# Editing a nanobody against a limpet death domain-containing protein

The target is a death domain-containing protein from Patellogastropoda: MADQEDAPPPQKPKEVEVLSESSMTLLARFLGQENDIDIIMFAMLLNIPTAAIIRNIFDVNPNGFGQSSPSEKVSVSEKCVLMWKELTKEGKTRERIRELERALREMDKGDVADTVIERHQNKMELTPDVFAQ

The starting nanobody, numbered sequentially rather than by an antibody scheme: QVQLQESGGGLVQPGGSLTLSCAASGYTSGSGIMGWFRQAPGKENEGVAAIDIQLGDTTYADSVKGRFTISRDNAKDTVYLRMNSLKPEDTAIYYCASLQSVRGTRSLEYYWGQGTQVTVSS

Modelled complex:
Amino acid sequence: MADQEDAPPPQKPKEVEVLSESSMTLLARFLGQENDIDIIMFAMLLNIPTAAIIRNIFDVNPNGFGQSSPSEKVSVSEKCVLMWKELTKEGKTRERIRELERALREMDKGDVADTVIERHQNKMELTPDVFAQ
Amino acid sequence: QVQLQESGGGLVQPGGSLTLSCAASGYTSGSGIMGWFRQAPGKENEGVAAIDIQLGDTTYADSVKGRFTISRDNAKDTVYLRMNSLKPEDTAIYYCASLQSVRGTRSLEYYWGQGTQVTVSS
């Protein structure tokens, strides 16, 4: 019987709080529900390859680019934001946060960007209450 | 504004080939996405293929991968869909679509052509 005691345990880096899956899912759902946000534009500002953005759209709603139902828009937002999280996972935290902040501000969501920065500085996750207004 | 004109549709036998063209006029930016959607009789519209105008990255629906190729000629503001190994289930109206930056805004504008009929039958 093989002895497993000598293998080093796998170590997973601690997630940056505002970039955790739960935080990013909440942000993505909020952005997908906003009537004044074009999710495709946001995903492009996050430097997600355009082919991957369109693949996410085709997988969720084969009927069109921007004519998706509200629930389909939220689904595309989730796929894109979580994809960005994965694509940038090996990057420096400061650069990841700066990229997210820039994209949010360019979409005229400076208030959301400010919230992300504040939560990051306080080492807190995003929670549902930050999007309640 | 942006106007899209499809051409190249027609009647073809199974296994045949067609190339669709979508000429765009009135562009206000050099970035965006152009693509093809299709609607078969009695079915919902579905995405076929798309290309990033600036970067050239492409995406295909699973049902057409390996048979269809999307390409662009930016000098002519034209996108092509080369369709090989056509099947009866490819019969549909094919629509060109474009997503362009809206001048002075942080959003994309969505444009559709009038469509071109492709019929695959023996």
């Amino acid at each position: 019987m093989a002895d497993q005691e000598d293998a080093p345990p796998p170590q997973k880096p601690k997630e940056v709080e505002v970039l955790s899956e739960s935080s990013m899912t909440l942000l993505a759902r909020f952005l997908g529900q906003e009537n004044d946000i074009d999710i495709i534009m946001f995903a492009m500002l996050l430097n997600i390859p355009t082919a991957a953005i369109i693949r996410n759209i085709f997988d969720v709603n084969p009927n069109g680019f921007g004519q998706s139902s509200p629930s389909e828009k939220v689904s595309v937002s989730e796929k894109c934001v979580l994809m960005w999280k994965e694509l940038t996972k090996e990057g420096k935290t400061r650069e990841r946060i700066r990229e997210l902040e820039r994209a949010l501000r360019e979409m005229d969501k400076g208030d959301v960007a400010d919230t992300v920065i504040e939560r990051h500085q306080n080492k807190m996750e995003l929670t549902p209450d930050v999007f309640a207004q | 504004q942006v106007q899209l004109q499809e051409s190249g549709g027609g009647l073809v036998q199974p296994g045949g080939s067609l190339t669709l063209s979508c000429a765009a006029s009135g562009y206000t930016s050099g970035s965006g996405i152009m693509g093809w959607f299709r609607q078969a009789p009695g079915k919902e519209n579905e995405g076929v293929a798309a290309i990033d105008i600036q970067l050239g990255d492409t995406t295909y629906a699973d049902s057409v991968k390996g048979r269809f190729t999307i390409s662009r000629d930016n000098a002519k503001d034209t996108v092509y869909l080369r369709m090989n190994s056509l099947k009866p289930e490819d019969t549909a109206i094919y629509y060109c679509a474009s997503l362009q930056s809206v001048r002075g805004t942080r959003s994309l504008e969505y444009y559709w052509g009038q469509g071109t009929q492709v019929t695959v039958s023996s």

Every structure and effect described here comes from computational prediction, not measurement.

## T59I/L99F

What do isoleucine in CDR2 and phenylalanine in CDR3 do together? The pair is predicted to weaken binding and is dropped. In the parent sequence, T59 hydrogen-bonds to the backbone of target A51, while L99 rests against target I40 and F65. Isoleucine lacks threonine's hydroxyl and phenylalanine adds bulk, but the mutant cannot be placed reliably, and either edit could be responsible.

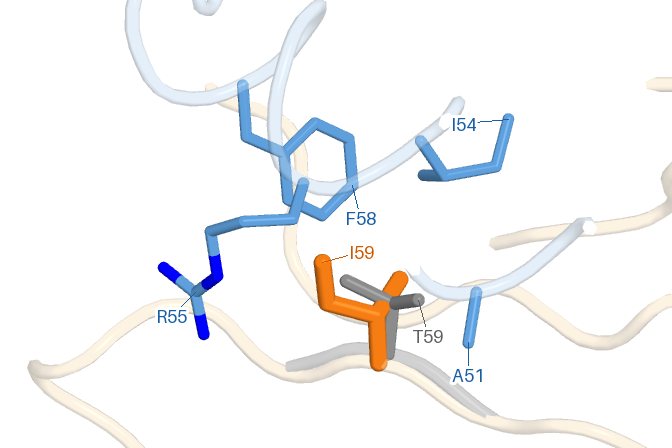
T59I, overlaid on the parent's pose near target A51, I54, R55 and F58, with the old side chain gray, the new one orange and target residues blue. These views use one predicted model apiece and draw its polar contacts as dashes; a bond that most other predictions lack is treated as absent in the text.

## L108R

How does arginine fare at CDR3 position 108? Predicted affinity decreases sharply, so leucine stays. L108 lies against target D38, I40 and M41, and its backbone hydrogen-bonds to D38. The mutant's binding mode is uncertain, but a charged group probably suits this largely hydrophobic patch poorly, even with an aspartate nearby.

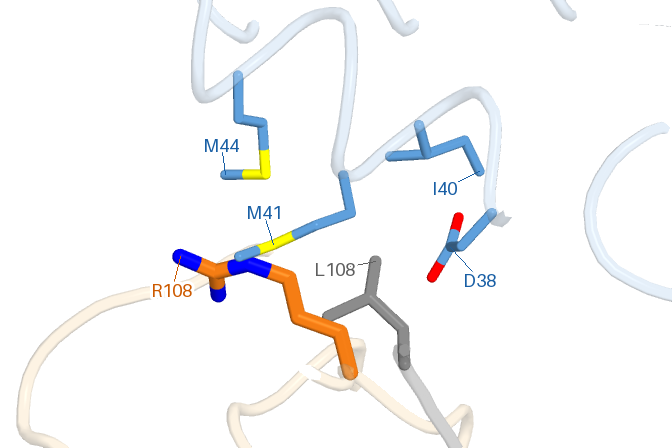
L108R with target D38, I40, M41 and M44.

## L99Y

What about tyrosine at position 99? It comes out behind in the prediction and is discarded. No dependable pose emerges to replace leucine's contacts with target I40 and F65. Both mutants with a ring here lose ground, suggesting that a rigid aromatic fits this spot poorly.

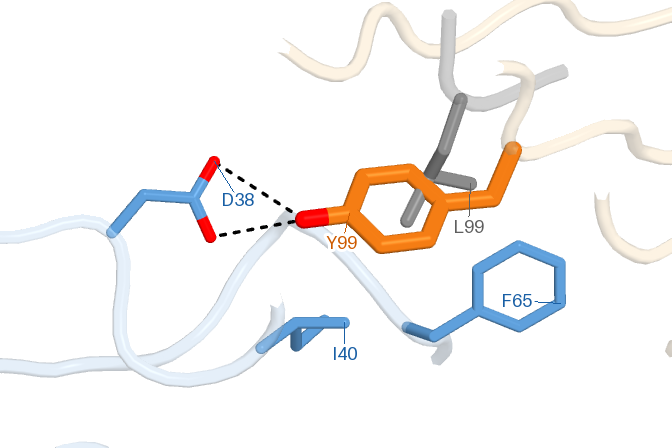
L99Y with target D38, I40 and F65.

## R106N/Y110F

Does CDR3 respond to R106N/Y110F? The combination is predicted to be deleterious and is not kept. R106 forms a salt bridge with target D108 and a hydrogen bond to the backbone of target E106. Y110 hydrogen-bonds to target D38 and touches I40, F65 and G66. The edits remove a charge and a hydroxyl, but with the pose unresolved, neither loss can be singled out.

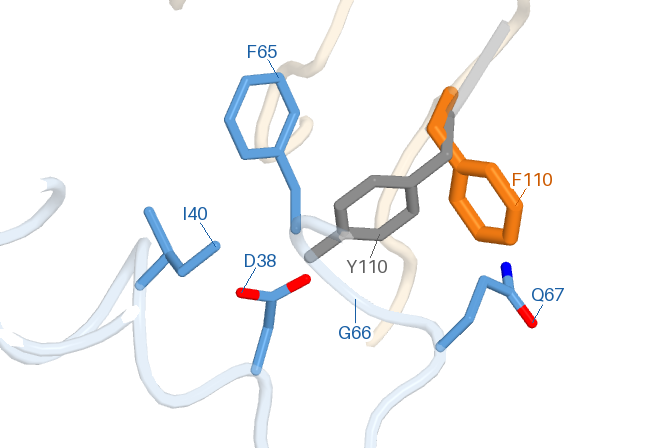
Y110F, overlaid on the parent's pose near target D38, I40, F65 and G66.

## L108K/Y110I

What happens with lysine at 108 and isoleucine at 110? Predicted affinity falls, and the parent sequence stands. Lysine brings charge to leucine's spot beside target I40 and M41, while isoleucine gives up the tyrosine ring next to target F65. Both are plausible costs, though the model offers no trustworthy complex.

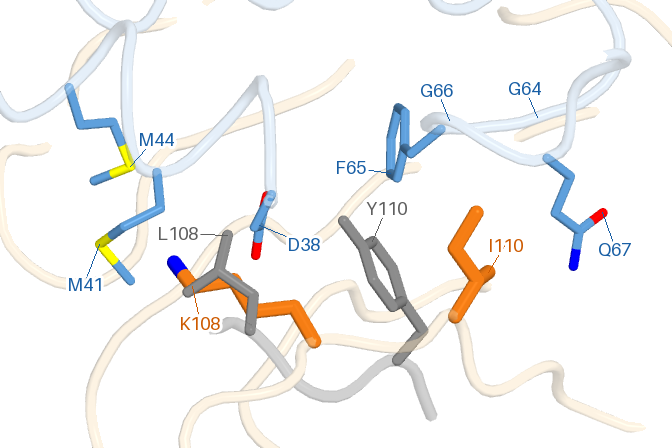
L108K/Y110I with target D38, M41, M44, F65 and G66.

## A50M

How does a longer side chain do at CDR2 position 50? A50M is predicted to weaken binding greatly and is set aside. Alanine only grazes target I54, and methionine leaves the pose uncertain. That light contact may reflect a tight space more than a cavity waiting to be filled.

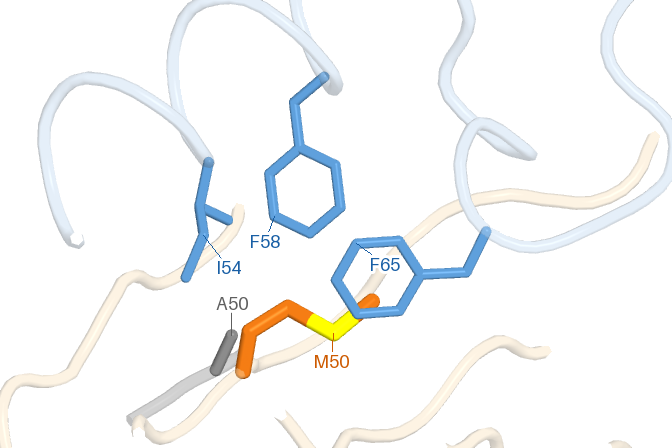
A50M with target I54, F58 and F65.

## T105R

What does arginine do at CDR3 position 105? It is predicted to be beneficial, and T105R joins the parent sequence. Neither threonine nor arginine touches the target consistently, so the contacts do not explain the gain.

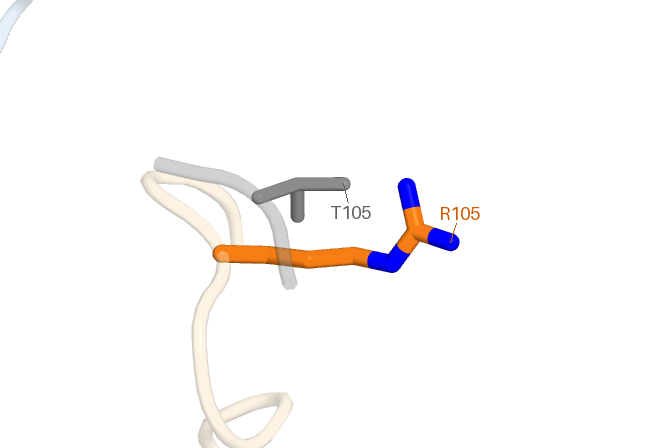
T105R, with no target residue close enough to be drawn.

## A97W/Y110H

How do tryptophan and histidine fare in CDR3? This mutant comes out behind the new parent in the prediction and is dropped. Position 97 touches target F65 as either alanine or tryptophan, so the extra bulk finds no new partner. H110 also stays against F65, but lacks the hydrogen bond that Y110 makes to its backbone in this parent. That loss may contribute.

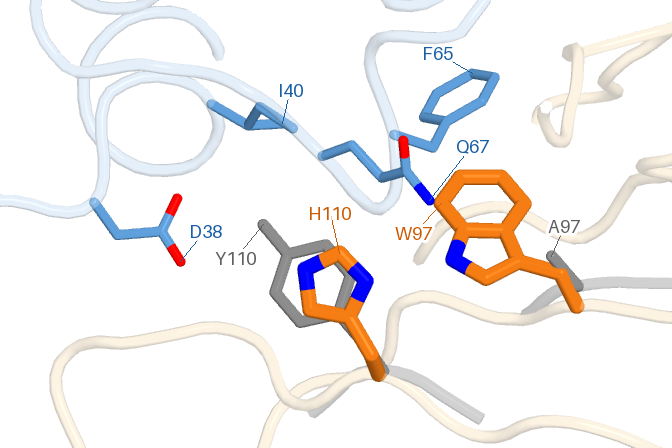
A97W/Y110H with target D38, I40, F65 and Q67.

## S107G/Y110I

What if two CDR3 side chains shrink? S107G/Y110I brings a large decrease in predicted affinity and is rejected. S107 touches target D38, and Y110 leans on target F65. Glycine may loosen the loop while isoleucine removes the ring and hydroxyl, but no reliable structure is available to check this.

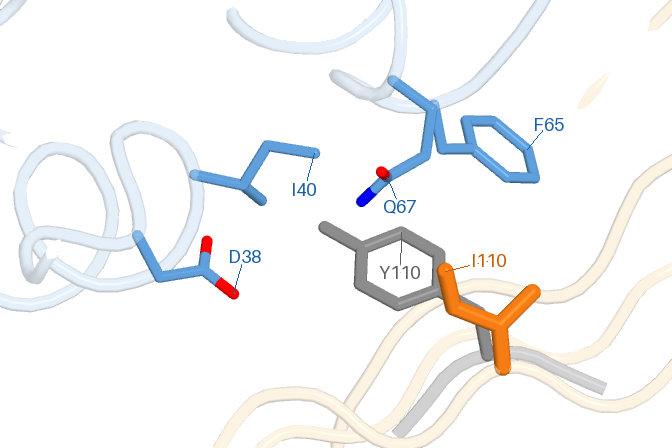
Y110I, overlaid on the parent's pose near target D38, I40, F65 and Q67.

## L99M/R106P

What do methionine and proline do in CDR3? Together they are predicted to strengthen binding, and both are carried forward. L99 touches only target F65 in this parent, whereas M99 reaches I40 and M44 too. P106 gives up arginine's hydrogen bond to target E106 and settles against target M41. In CDR1, I33 gains contact with target F65.

Flexible methionine may fit where rings do not, and proline may steady the loop, but their contributions cannot be separated.

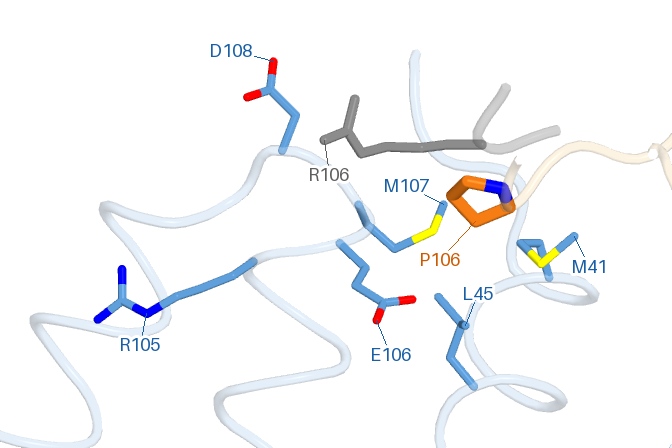
R106P with target M41, L45, E106, M107 and D108.

## A50Y/Y110R

What comes of tyrosine at 50 and arginine at 110? The pair is predicted to be deleterious, so neither is kept. Y50 presses on target I54, F58 and F65, which alanine only brushes. R110 forms a salt bridge with target D38 but loses tyrosine's contacts with F65 and G66.

Elsewhere, binder G47 and D52 gain contacts, while binder F37 loses target F58 and G64. The new interactions apparently fail to repay the disturbed packing.

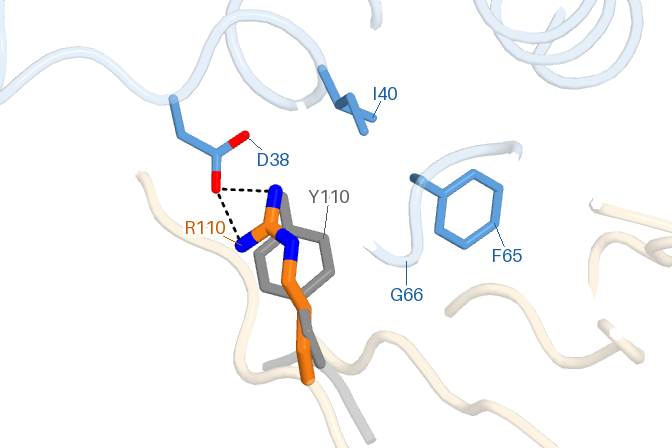
Y110R with target D38, I40, F65 and G66.

## S98H

How does histidine do at CDR3 position 98? The mutant comes out far behind in the prediction, and serine stays. S98 only skims target F65, and the mutant has no well-defined pose. A ring may crowd the base of the loop, though the contacts say little.

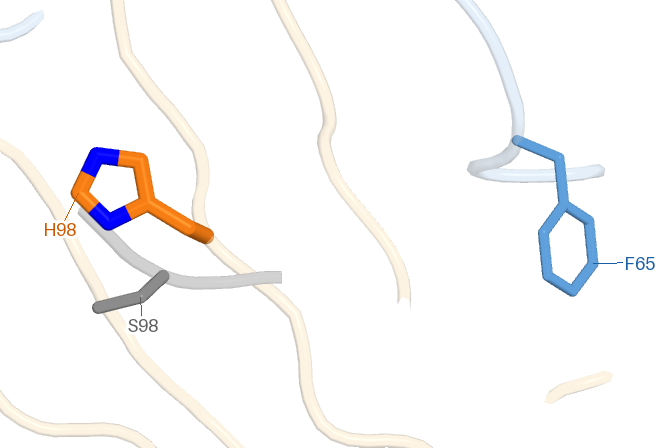
S98H beside target F65.

## T59W/L108I

What is the effect of tryptophan at 59 with isoleucine at 108? Predicted affinity drops steeply, and both edits are dropped. T59 sits against target I54, R55 and F58 and hydrogen-bonds to the A51 backbone, while L108 covers target D38, I40, M41 and M44. Tryptophan's bulk or isoleucine's branching near the backbone could spoil the fit, but the pose is too uncertain to say.

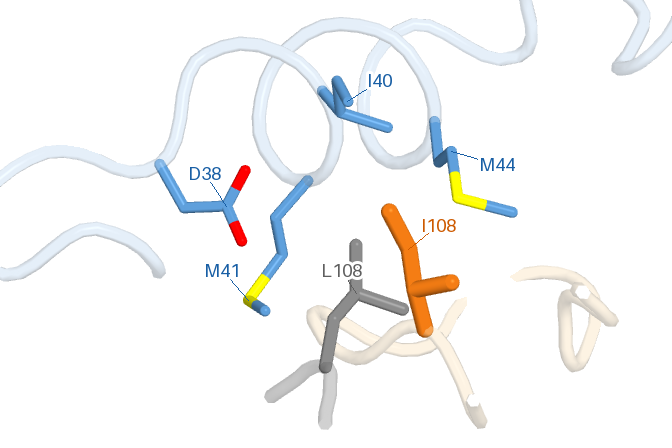
L108I with target D38, I40, M41 and M44.

## I53L/L108M

And leucine in CDR2 with methionine in CDR3? Predicted affinity increases, and both edits enter the parent sequence. Position 53 has no persistent contact before or after. M108 keeps leucine's partners and restores the backbone hydrogen bond to target D38, absent in the preceding parent. Binder F37 gains contact with target P62, and A50 sits more firmly against target I54.

An uncharged, flexible chain plausibly suits position 108, although I53L could help indirectly.

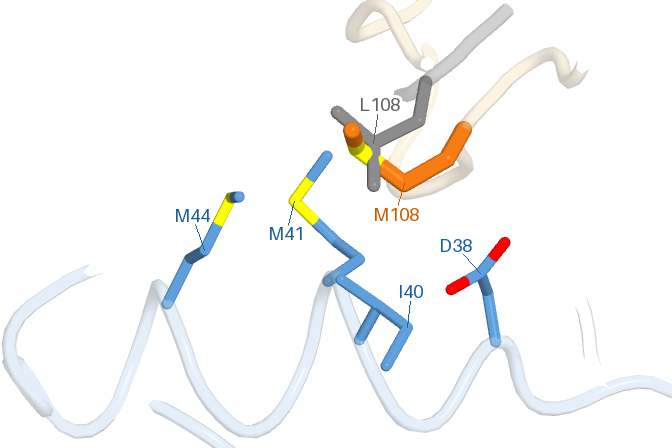
L108M with target D38, I40, M41 and M44.

## G35W

What does tryptophan do in place of this CDR1 glycine? It is predicted to be strongly deleterious and is not adopted. G35 hardly reaches target F65, whereas W35 contacts I54, I57, F58 and F65, and binder D52, D57 and Y110 gain interactions. However, binder I33 loses target F65, and binder F37 loses target F58 and G64. The ring seems to wedge into the interface at its neighbours' expense.

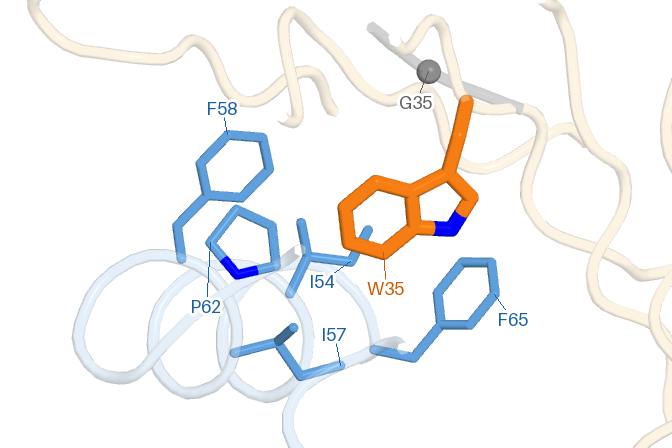
G35W with target I54, I57, F58, P62 and F65.

## The resulting design

The best design carries I53L/L99M/T105R/R106P/L108M and comes out far ahead of the start, with a confidently predicted interface.

Its sequence is: QVQLQESGGGLVQPGGSLTLSCAASGYTSGSGIMGWFRQAPGKENEGVAAIDLQLGDTTYADSVKGRFTISRDNAKDTVYLRMNSLKPEDTAIYYCASMQSVRGRPSMEYYWGQGTQVTVSS

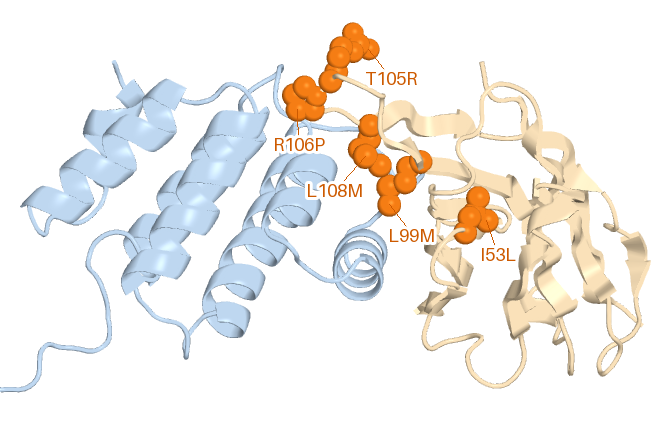
The final complex, with the target pale blue, the binder pale orange and side chains that differ from the start as orange spheres.

## What this target wants

The predictions favor a close hydrophobic fit around target F65, supplied by binder I33, F37, A50, A97, M99 and Y110. Near target I40, M41 and M44, they favor flexible, uncharged side chains, with methionine at binder positions 99 and 108. Proline is accepted at 106, beside target E106 and M107. Each of these three edits arrives as part of a pair. Arginine is favored at 105 for reasons the contacts leave open.

Polar contacts complete the modelled interface. Binder Y110 and the M108 backbone hydrogen-bond to target D38, binder Y60 and D62 hold target R55, and binder E44, N45 and W112 engage the target loop at N61 and N63. Every mutant replacing Y110 or T59 falls behind, though always with a second edit.

The predictions argue against enlarging binder G35, A50 or S98, placing an aromatic ring at 99, or putting positive charge at 108. Extra contacts from a bulky residue do not appear to pay when they displace the packing already there.